# Mutating a nanobody against a Roseburia inulinivorans RelE/ParE family toxin

Target, a type II toxin-antitoxin system RelE/ParE family toxin: MFKIIFYEDKNGKCELQRYLIELKRKADNGNKNARINLNKIVAYIDMLEEMGTRIGEPITKHLYGEIWELRPQGNRILYAYYENDTFILLHHFKKKTRKTPKRELEKAVNNLQDYRERMEK

Starting nanobody, numbered sequentially along the chain: QVQLQESGGGLVQAGGSLRLSCAASGSTFTIIYMGWYRQAPGKEREFVAGIDEDDNTYYADSVKGRFTISRDNDTVYLQMNSLKPEDTAVYYCAALLLPEDEDGPVPLYWGQGTQVTVSS

Here is the predicted structure of the unmutated complex.
């Protein structure tokens, strides 16, 4: 079993957490599509926590270097392994194309670097 | 309540074939993913084959060309051809199934496993 950390920037902001909170608000107000979307994302994160990358495609996929991708339908969560059986969820975006845009990958790489610099102090 | 039931395991000689089945039953649900995993004694459970909600199929390299995953409604199948002694393991069905009326997290569902033994 692995530990899951949500990346927060230097100001304590986490875009994935904000998105999940908004989905929860909509679901609590009766929006069925928001509830289904929230449940898919949470299930994929739980699978990563339980099995790591061994869960295989299509649930997760290696992209480049240290960056992996969780693939809940309509969404992508870029993550990386960080020591002591920990995965860091680095960046979330809504899927618009089949191939992960270079910009989104670069964001995840930058966030991983930022996390390392702040934690190695 | 969602339950997964595997069947079709058994003993077979090398070069032979088996077909595994996994039926999902219980409350009404939406299928996101179903897959097969295996665990040999003393080893970690490993991915074998998977099928997503659009019926795209995925295979571990060790089984490509020999195994075929398919689905008919709520039942997933694994056709295993050209079996080798190295394929001996307990095979587990796994699924992400979103019940329509349940709230809260939906974990990965696992079956109980079915033994496949390939003899020389």
């Amino acid at each position: 079993m692995f530990k899951i950390i949500f990346y927060e920037d230097k100001n304590g902001k986490c875009e994935l957490q904000r998105y999940l909170i908004e989905l929860k608000r909509k679901a609590d107000n009766g929006n069925k599509n928001a509830r289904i979307n929230l449940n898919k994302i949470v299930a994929y994160i739980d699978m990563l926590e339980e099995m790591g990358t061994r869960i295989g495609e299509p649930i997760t996929k290696h992209l480049y270097g240290e960056i992996w991708e969780l693939r809940p339908q309509g969404n992508r969560i870029l993550y990386a392994y960080y020591e002591n059986d920990t995965f860091i969820l680095l960046h979330h975006f809504k899927k618009k194309t089949r191939k992960t845009p270079k910009r989104e990958l670069e964001k995840a790489v930058n966030n991983l670097q930022d996390y390392r610099e702040r934690m190695e102090k | 309540q969602v339950q997964l039931q595997e069947s079709g395991g058994g003993l077979v000689q090398a070069g032979g074939s088996l077909r595994l089945s996994c039926a999902a039953s219980g409350s009404t649900f939406t299928i996101i993913y179903m897959g097969w995993y295996r665990q040999a004694p003393g080893k970690e459970r490993e991915f074998v084959a998977g099928i997503d909600e659009d019926d795209n199929t995925y295979y571990a390299d060790s089984v490509k060309g020999r195994f075929t995953i398919s689905r008919d409604n709520d039942t997933v199948y694994l056709q295993m051809n050209s079996l080798k002694p190295e394929d001996t393991a307990v095979y587990y069905c796994a699924a992400l199934l979103l019940p329509e009326d349940e709230d809260g997290p939906v974990p990965l569902y696992w079956g109980q496993g079915t033994q496949v033994t390939v003899s020389s």

All structures and effects below come from comparing computationally predicted interfaces, and none was measured.

## Design 1

I32E in CDR1 and G104D in CDR3 ranked about level with the starting nanobody, which remained the baseline. Binder I32 had rested against target K40, and the glutamate formed a salt bridge there instead. However, binder E53 lost its own bridge to that lysine, so one charge pair may simply have replaced another. Position 104 went from grazing target N39 to making a backbone hydrogen bond with it.

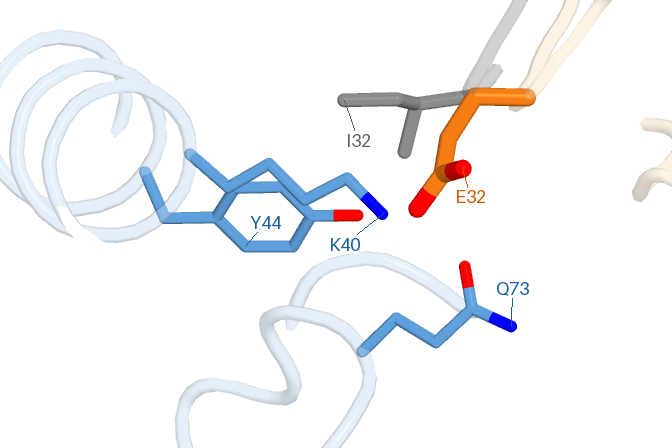
I32E near target K40, Y44 and Q73, with the old side chain in gray, the new one in orange and target residues in blue. Here and below, any dashes link polar atoms that lie close in one sampled model; the text goes by what most predictions agree on, which may be fewer bonds.

## Design 2

E100Y and E102Y, both in CDR3, ranked lower and were dropped. Each glutamate had hydrogen-bonded through its backbone to target R35, on a helix. The mutant had no reliable pose, but two bulky rings might have disturbed the loop shape behind those bonds.

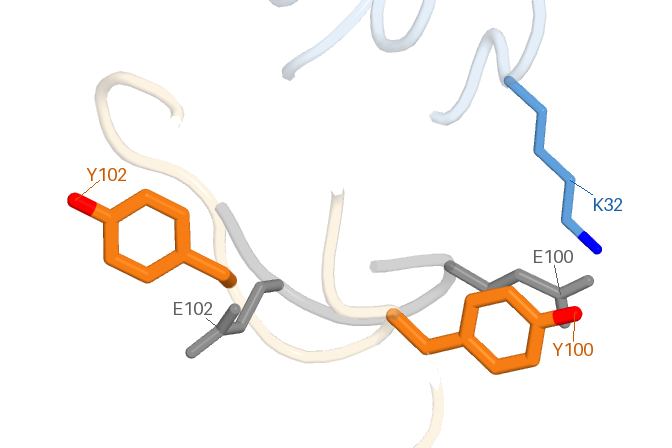
E102Y and E100Y, shown with target K32.

## Design 3

With I32Q in CDR1 and E102L in CDR3, the nanobody outperformed the baseline in silico and replaced it. Binder Q32 kept the packing against target K40 and added a hydrogen bond. L102 traded the backbone bond to target R35 for packing against target K32 and I36. An amide suits a lysine's charged tip, and leucine suits the greasy parts of lysine and isoleucine, so either mutation could have helped.

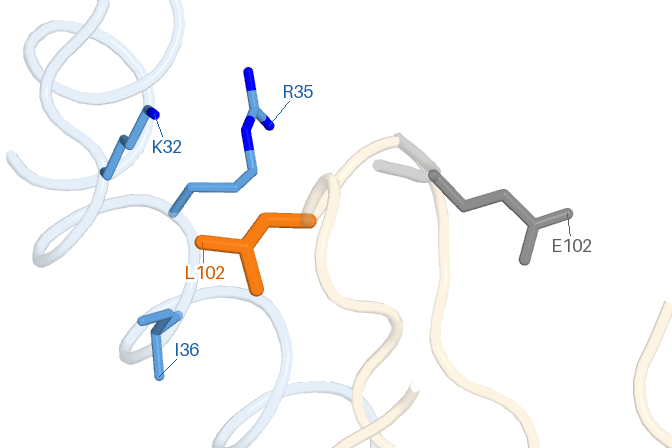
E102L beside target K32, R35 and I36, with the old binder laid onto the new pose.

## Design 4

The CDR3 pair E100P and G104D ranked far lower, leaving design 3 as the baseline. There, binder E100 had no stable contact and G104 made a backbone hydrogen bond to target N39. Adding proline and removing glycine both restrict a backbone, which may have mattered, but the mutant had no dependable pose to confirm it.

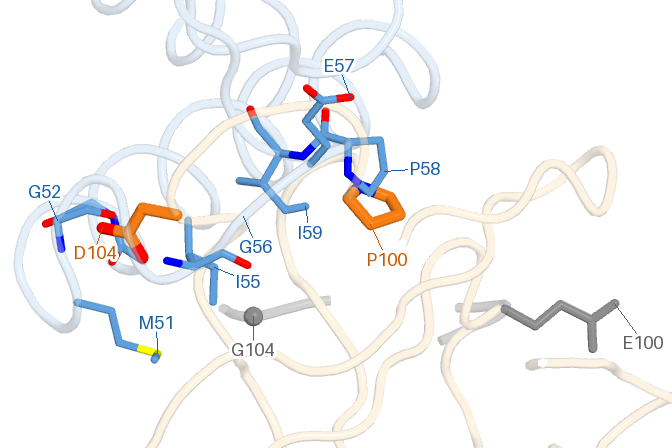
G104D and E100P laid onto the earlier design's pose, with target residues including M47, M51, I55 and P58.

## Design 5

V106H and L108M, late in CDR3, underperformed in silico and were discarded. Binder V106 had sat against target N39, and L108 against target M47. Histidine is larger and more polar than valine, and methionine is floppier than leucine. Either might have fitted the helix less well, though the model could not place this mutant with confidence.

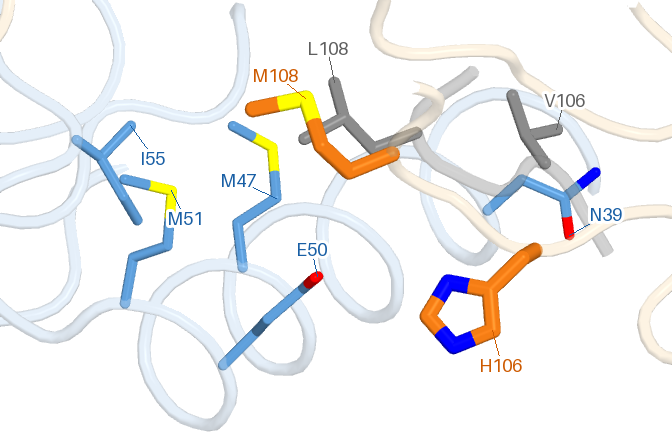
L108M and V106H with target N39, M47, E50, M51 and I55.

## Design 6

Three CDR2 mutations, D52L, E53D and Y58F, ranked far below the baseline and were not kept. Binder D52 had only brushed target P58, E53 had formed a salt bridge with target K40, and Y58 had lain against the target loop at E57 and P58. The shorter acid might have fallen short of the lysine, or the tyrosine hydroxyl might have mattered. No trustworthy pose emerged to separate these possibilities.

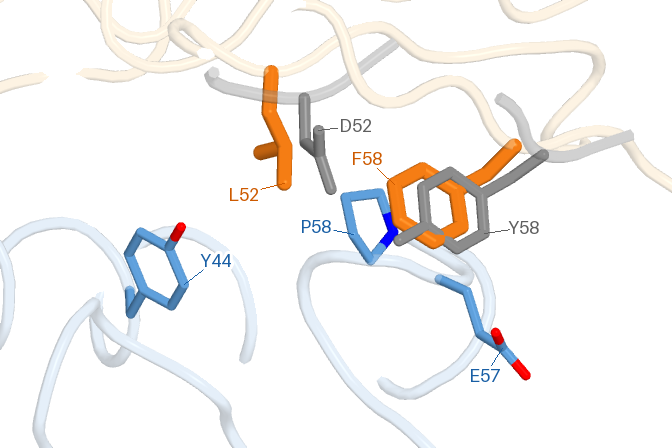
Y58F and D52L near target Y44, E57 and P58.

## Design 7

D52N in CDR2 with G104D in CDR3 left the ranking essentially unchanged, and the baseline stood. Binder position 52 lost its faint contact with target P58. Position 104 lost its backbone hydrogen bond to target N39, but binder L102 picked one up, which perhaps compensated.

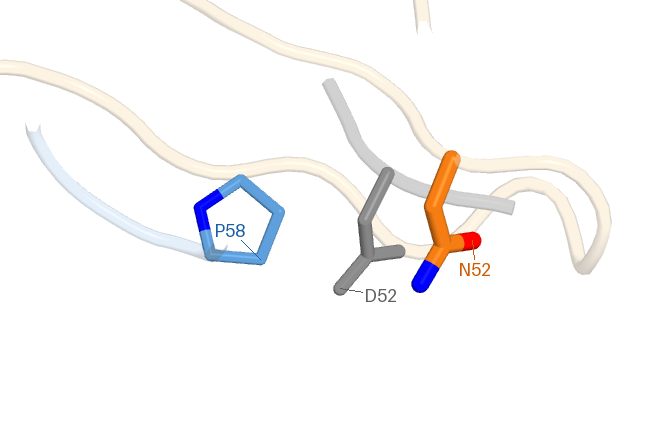
D52N beside target P58.

## Design 8

Y58P in CDR2 and L98A in CDR3 ranked lower and were set aside. Proline removed the binder ring that had covered target E57 and P58, while alanine shortened a leucine that lightly touched target I36 and K40. Lost packing was a plausible cause, but the mutant's pose was too uncertain to show it.

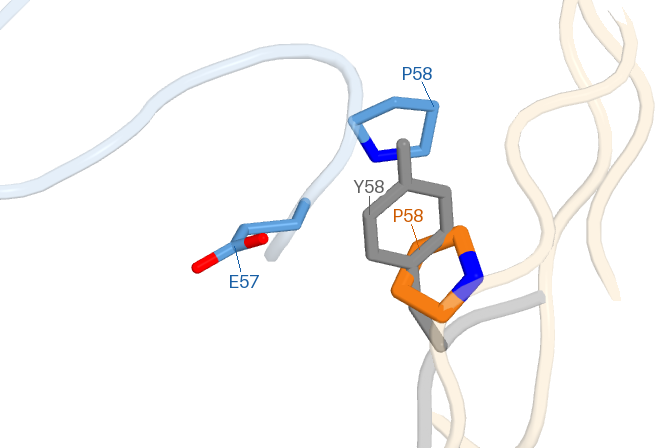
Y58P with target E57 and P58.

## Design 9

The combination of Y58S in CDR2 and L102D in CDR3 also underperformed the baseline in silico. Serine again took away the ring next to target E57 and P58. Aspartate put a short, charged group where leucine had packed against target K32 and I36. Both sacrificed nonpolar surface, which may explain the decline, although no firm pose was predicted.

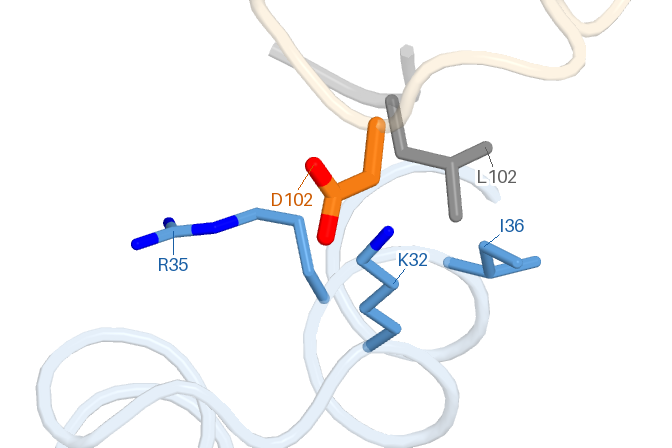
L102D near target K32, R35 and I36.

## Design 10

Y58F in CDR2 plus L98K in CDR3 ranked much lower, so design 3 stayed in place. Phenylalanine retained the ring that had met target E57 and P58 but lacked the hydroxyl. Lysine brought positive charge to a position that had skimmed target I36 and K40, where repulsion was conceivable. The binding mode was unresolved, so neither could be singled out.

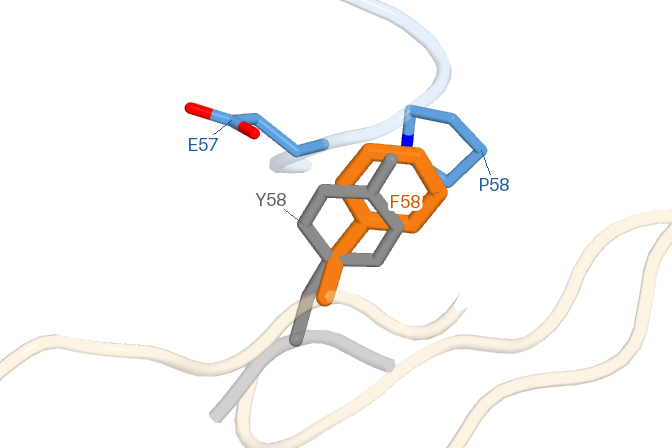
Y58F next to target E57 and P58.

## Design 11

Y33R in CDR1 and Y58F in CDR2 underperformed heavily in silico and were rejected. Binder Y33 had packed against target P58 and I59, so both tyrosines had shared the target proline. A flexible, charged arginine was probably a poor substitute for a flat ring, though there was no reliable pose to inspect. All three designs containing Y58F had now ranked far lower, but it was never tested alone.

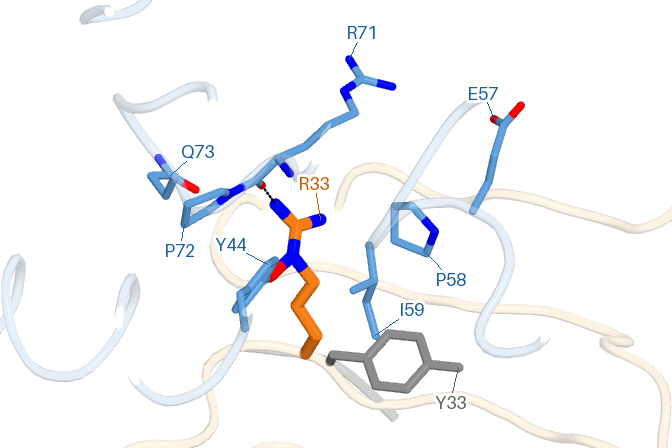
Y33R among target residues including Y44, P58, I59 and Q73.

## Design 12

G104D and P107K, both in CDR3, ranked higher and became the new baseline. Binder D104 only grazed target N39, where glycine had made a backbone hydrogen bond. K107 lightly touched target A43, whereas the proline had no consistent contact, and binder V106 gained packing against A43. Since G104D had brought no gain in three earlier combinations, removing the proline may have let the loop settle onto the helix. P107K was not isolated, however.

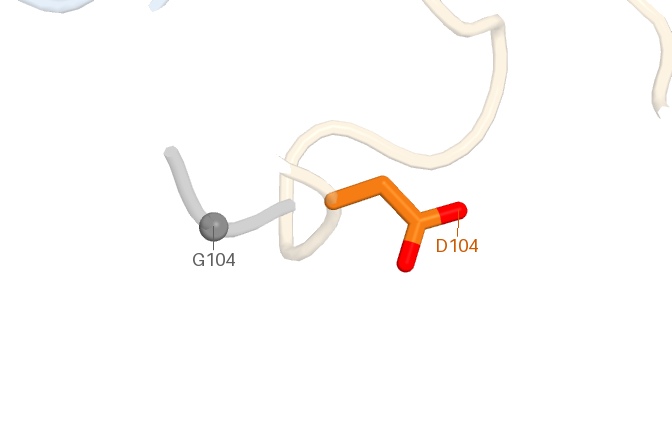
G104D, with no target residue close enough to be drawn.

## Design 13

Q32E in CDR1, together with E100P and L102I in CDR3, outperformed design 12 in silico, and all three were carried forward. Binder E32 turned the hydrogen bond with target K40 into a salt bridge. P100, like the glutamate before it, made no lasting contact. I102 kept the packing against target K32, R35 and I36 and added a backbone hydrogen bond to N39.

Elsewhere, binder D103 gained a salt bridge to target R35 and D104 a backbone bond to N39, while L98 left target I36. Better charge pairing along this basic helix was a likely contributor. P100 and D104 had fared very poorly together in design 4, so their effect apparently depended on the surrounding sequence.

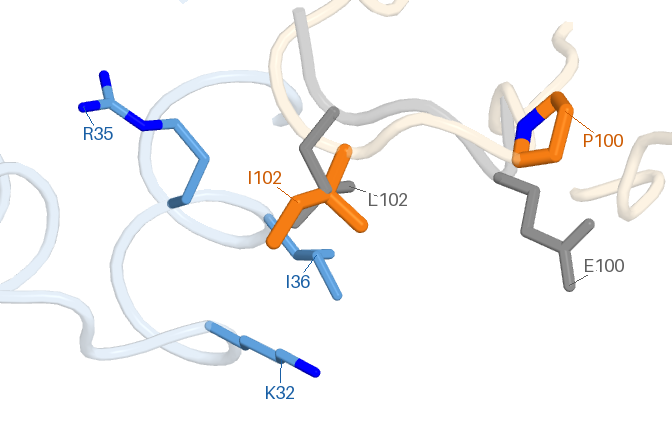
L102I and E100P with target K32, R35 and I36.

## Design 14

The CDR3 mutations L98F, I102L and D103G ranked far lower and were not adopted. Binder F98 packed against target K40 just as leucine had. L102 held on to target I36 but lost K32, R35 and the backbone bond to N39, and G103 gave up the salt bridge to R35. The larger ring thus gained no new partner while the loop lost several, which may account for the drop.

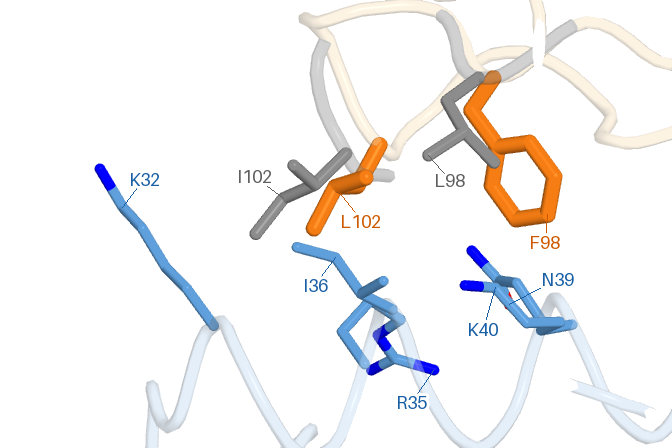
I102L and L98F near target K32, R35, I36, N39 and K40.

## Design 15

P99L, I102L and D103G, all in CDR3, ranked higher and took over as the baseline. Binder position 99 had no stable target contact before or after, and L102 lost those that isoleucine had made. G103 replaced the salt bridge to target R35 with a backbone hydrogen bond. Binder D104 now supplied that bridge and packed against target I36, and L98 shifted from target K40 to I36.

Design 14 shared two of these mutations, so the contrast lay in having P99L rather than L98F. Releasing the proline may have let the loop rearrange and recover its charge pair, and the phenylalanine may also have been harmful.

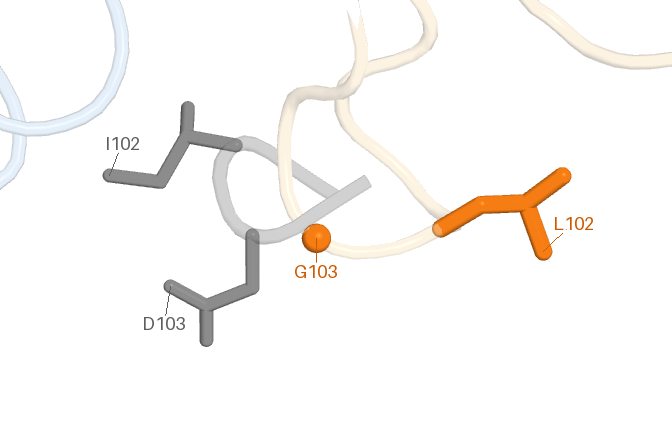
I102L and D103G, with the old binder laid onto the new pose and no target residue near enough to draw.

## Design 16

E32D in CDR1, with G103S and V106I in CDR3, underperformed by a wide margin in silico and was dropped. Binder D32 still formed a salt bridge with target K40 but no longer packed against it. I106 met the same target residues as valine: N39, K40 and A43. S103 lost the backbone bond to target R35, and binder D104 lost both its bridge to R35 and its packing on I36, suggesting that this loop shape relied on glycine.

Binder R45 also left target M51. New packing by binder F47 on target E57, and by L102 on target K32 and I36, evidently did not compensate.

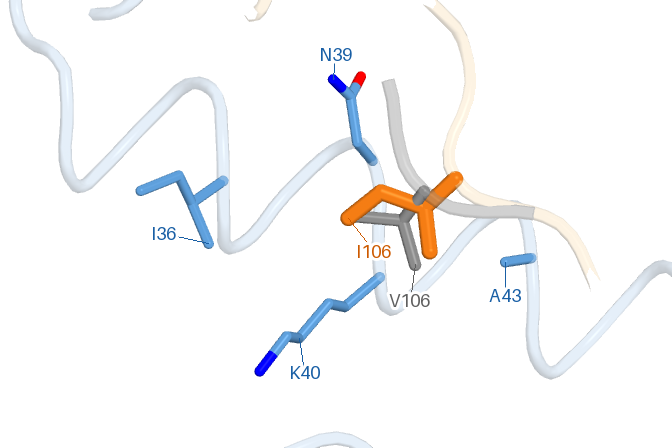
V106I with target I36, N39, K40 and A43.

## Design 17

Y33K in CDR1 plus L96G and L108I in CDR3 ranked far beneath the baseline, which was retained. Binder Y33 had covered target P58 and I59, L96 had packed against target Y44 and M47, and L108 had also met M47. Lysine removed a ring, glycine removed a whole side chain, and isoleucine moved a branch point. These probably eroded the hydrophobic packing, though the model found no convincing pose.

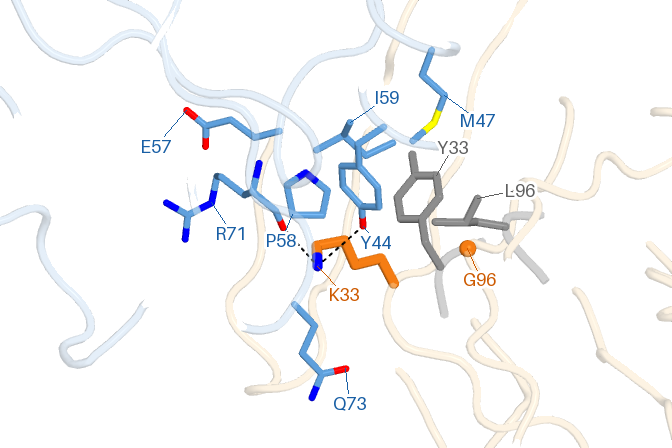
Y33K and L96G with target residues including Y44, M47, P58 and I59.

## Design 18

E53H in CDR2, with G103E and L108Y in CDR3, ranked much lower and was not kept. Binder H53 barely reached target Q73, to which glutamate had hydrogen-bonded. Y108 kept target M47, added packing against D46 and hydrogen-bonded to E50.

E103, however, only brushed target R35 and N39, losing the backbone bond to R35. Binder D104 lost its interactions with target R35, I36 and N39, although P105 moved against R35. As in design 16, replacing G103 coincided with D104 disengaging, which may have outweighed the tyrosine's added contacts.

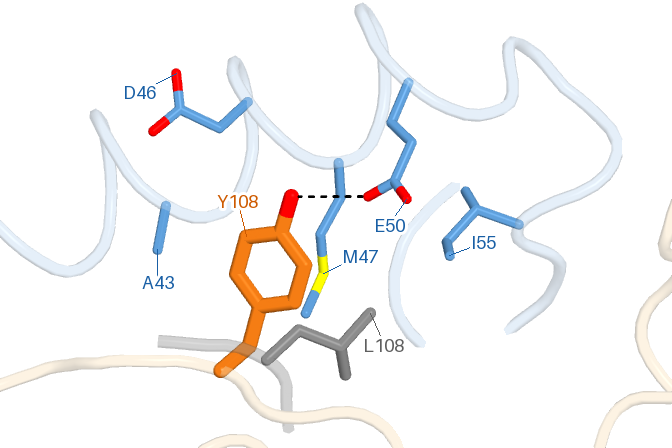
L108Y with target A43, D46, M47, E50 and I55.

## What the predictions favor for this target

Design 15 was the best overall, ranking far above the start with a confidently predicted interface. Its net mutations were I32E, P99L, E100P, E102L, D103G, G104D and P107K.

Final sequence: QVQLQESGGGLVQAGGSLRLSCAASGSTFTIEYMGWYRQAPGKEREFVAGIDEDDNTYYADSVKGRFTISRDNDTVYLQMNSLKPEDTAVYYCAALLLLPDLGDPVKLYWGQGTQVTVSS

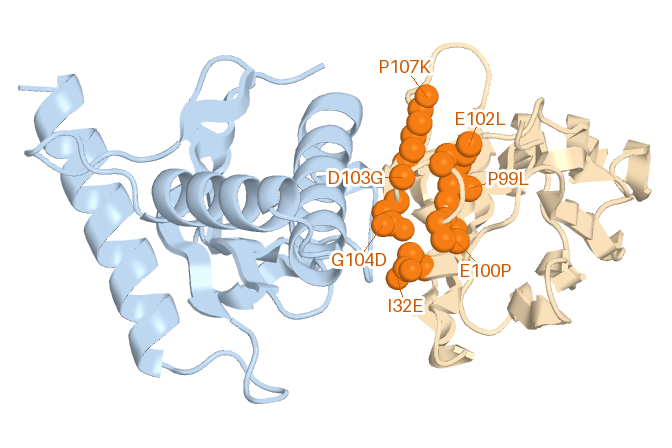
The final complex, with the target in pale blue, the binder in pale orange and side chains that differ from the start as orange spheres.

The predictions favored acids facing the target's basic helical residues: binder E32 at K40, D104 at R35 and framework E44 at R54. Binder E53 added a hydrogen bond to target Q73. In the final loop, the arrangement around R35 appeared to need glycine at binder position 103.

Along the helical surface, they favored aliphatic side chains: binder L96 and L108 on target M47, L98 on I36, and V106 on N39, K40 and A43. Framework Y37, R45 and W110 covered target M51, and Y37 also hydrogen-bonded to the backbone of I55. At the target's loop, binder F47 met G56, while tyrosines at binder positions 33 and 58 packed around P58.

Every design that replaced either of those tyrosines, or L96, L98 or L108, ranked lower, as did every design that introduced an aromatic residue into CDR3. These were all combined mutations, so individual blame remained uncertain. The predictions argued for avoiding such changes and for judging CDR3 as a whole loop, since the same mutations could rank very differently beside different neighbors.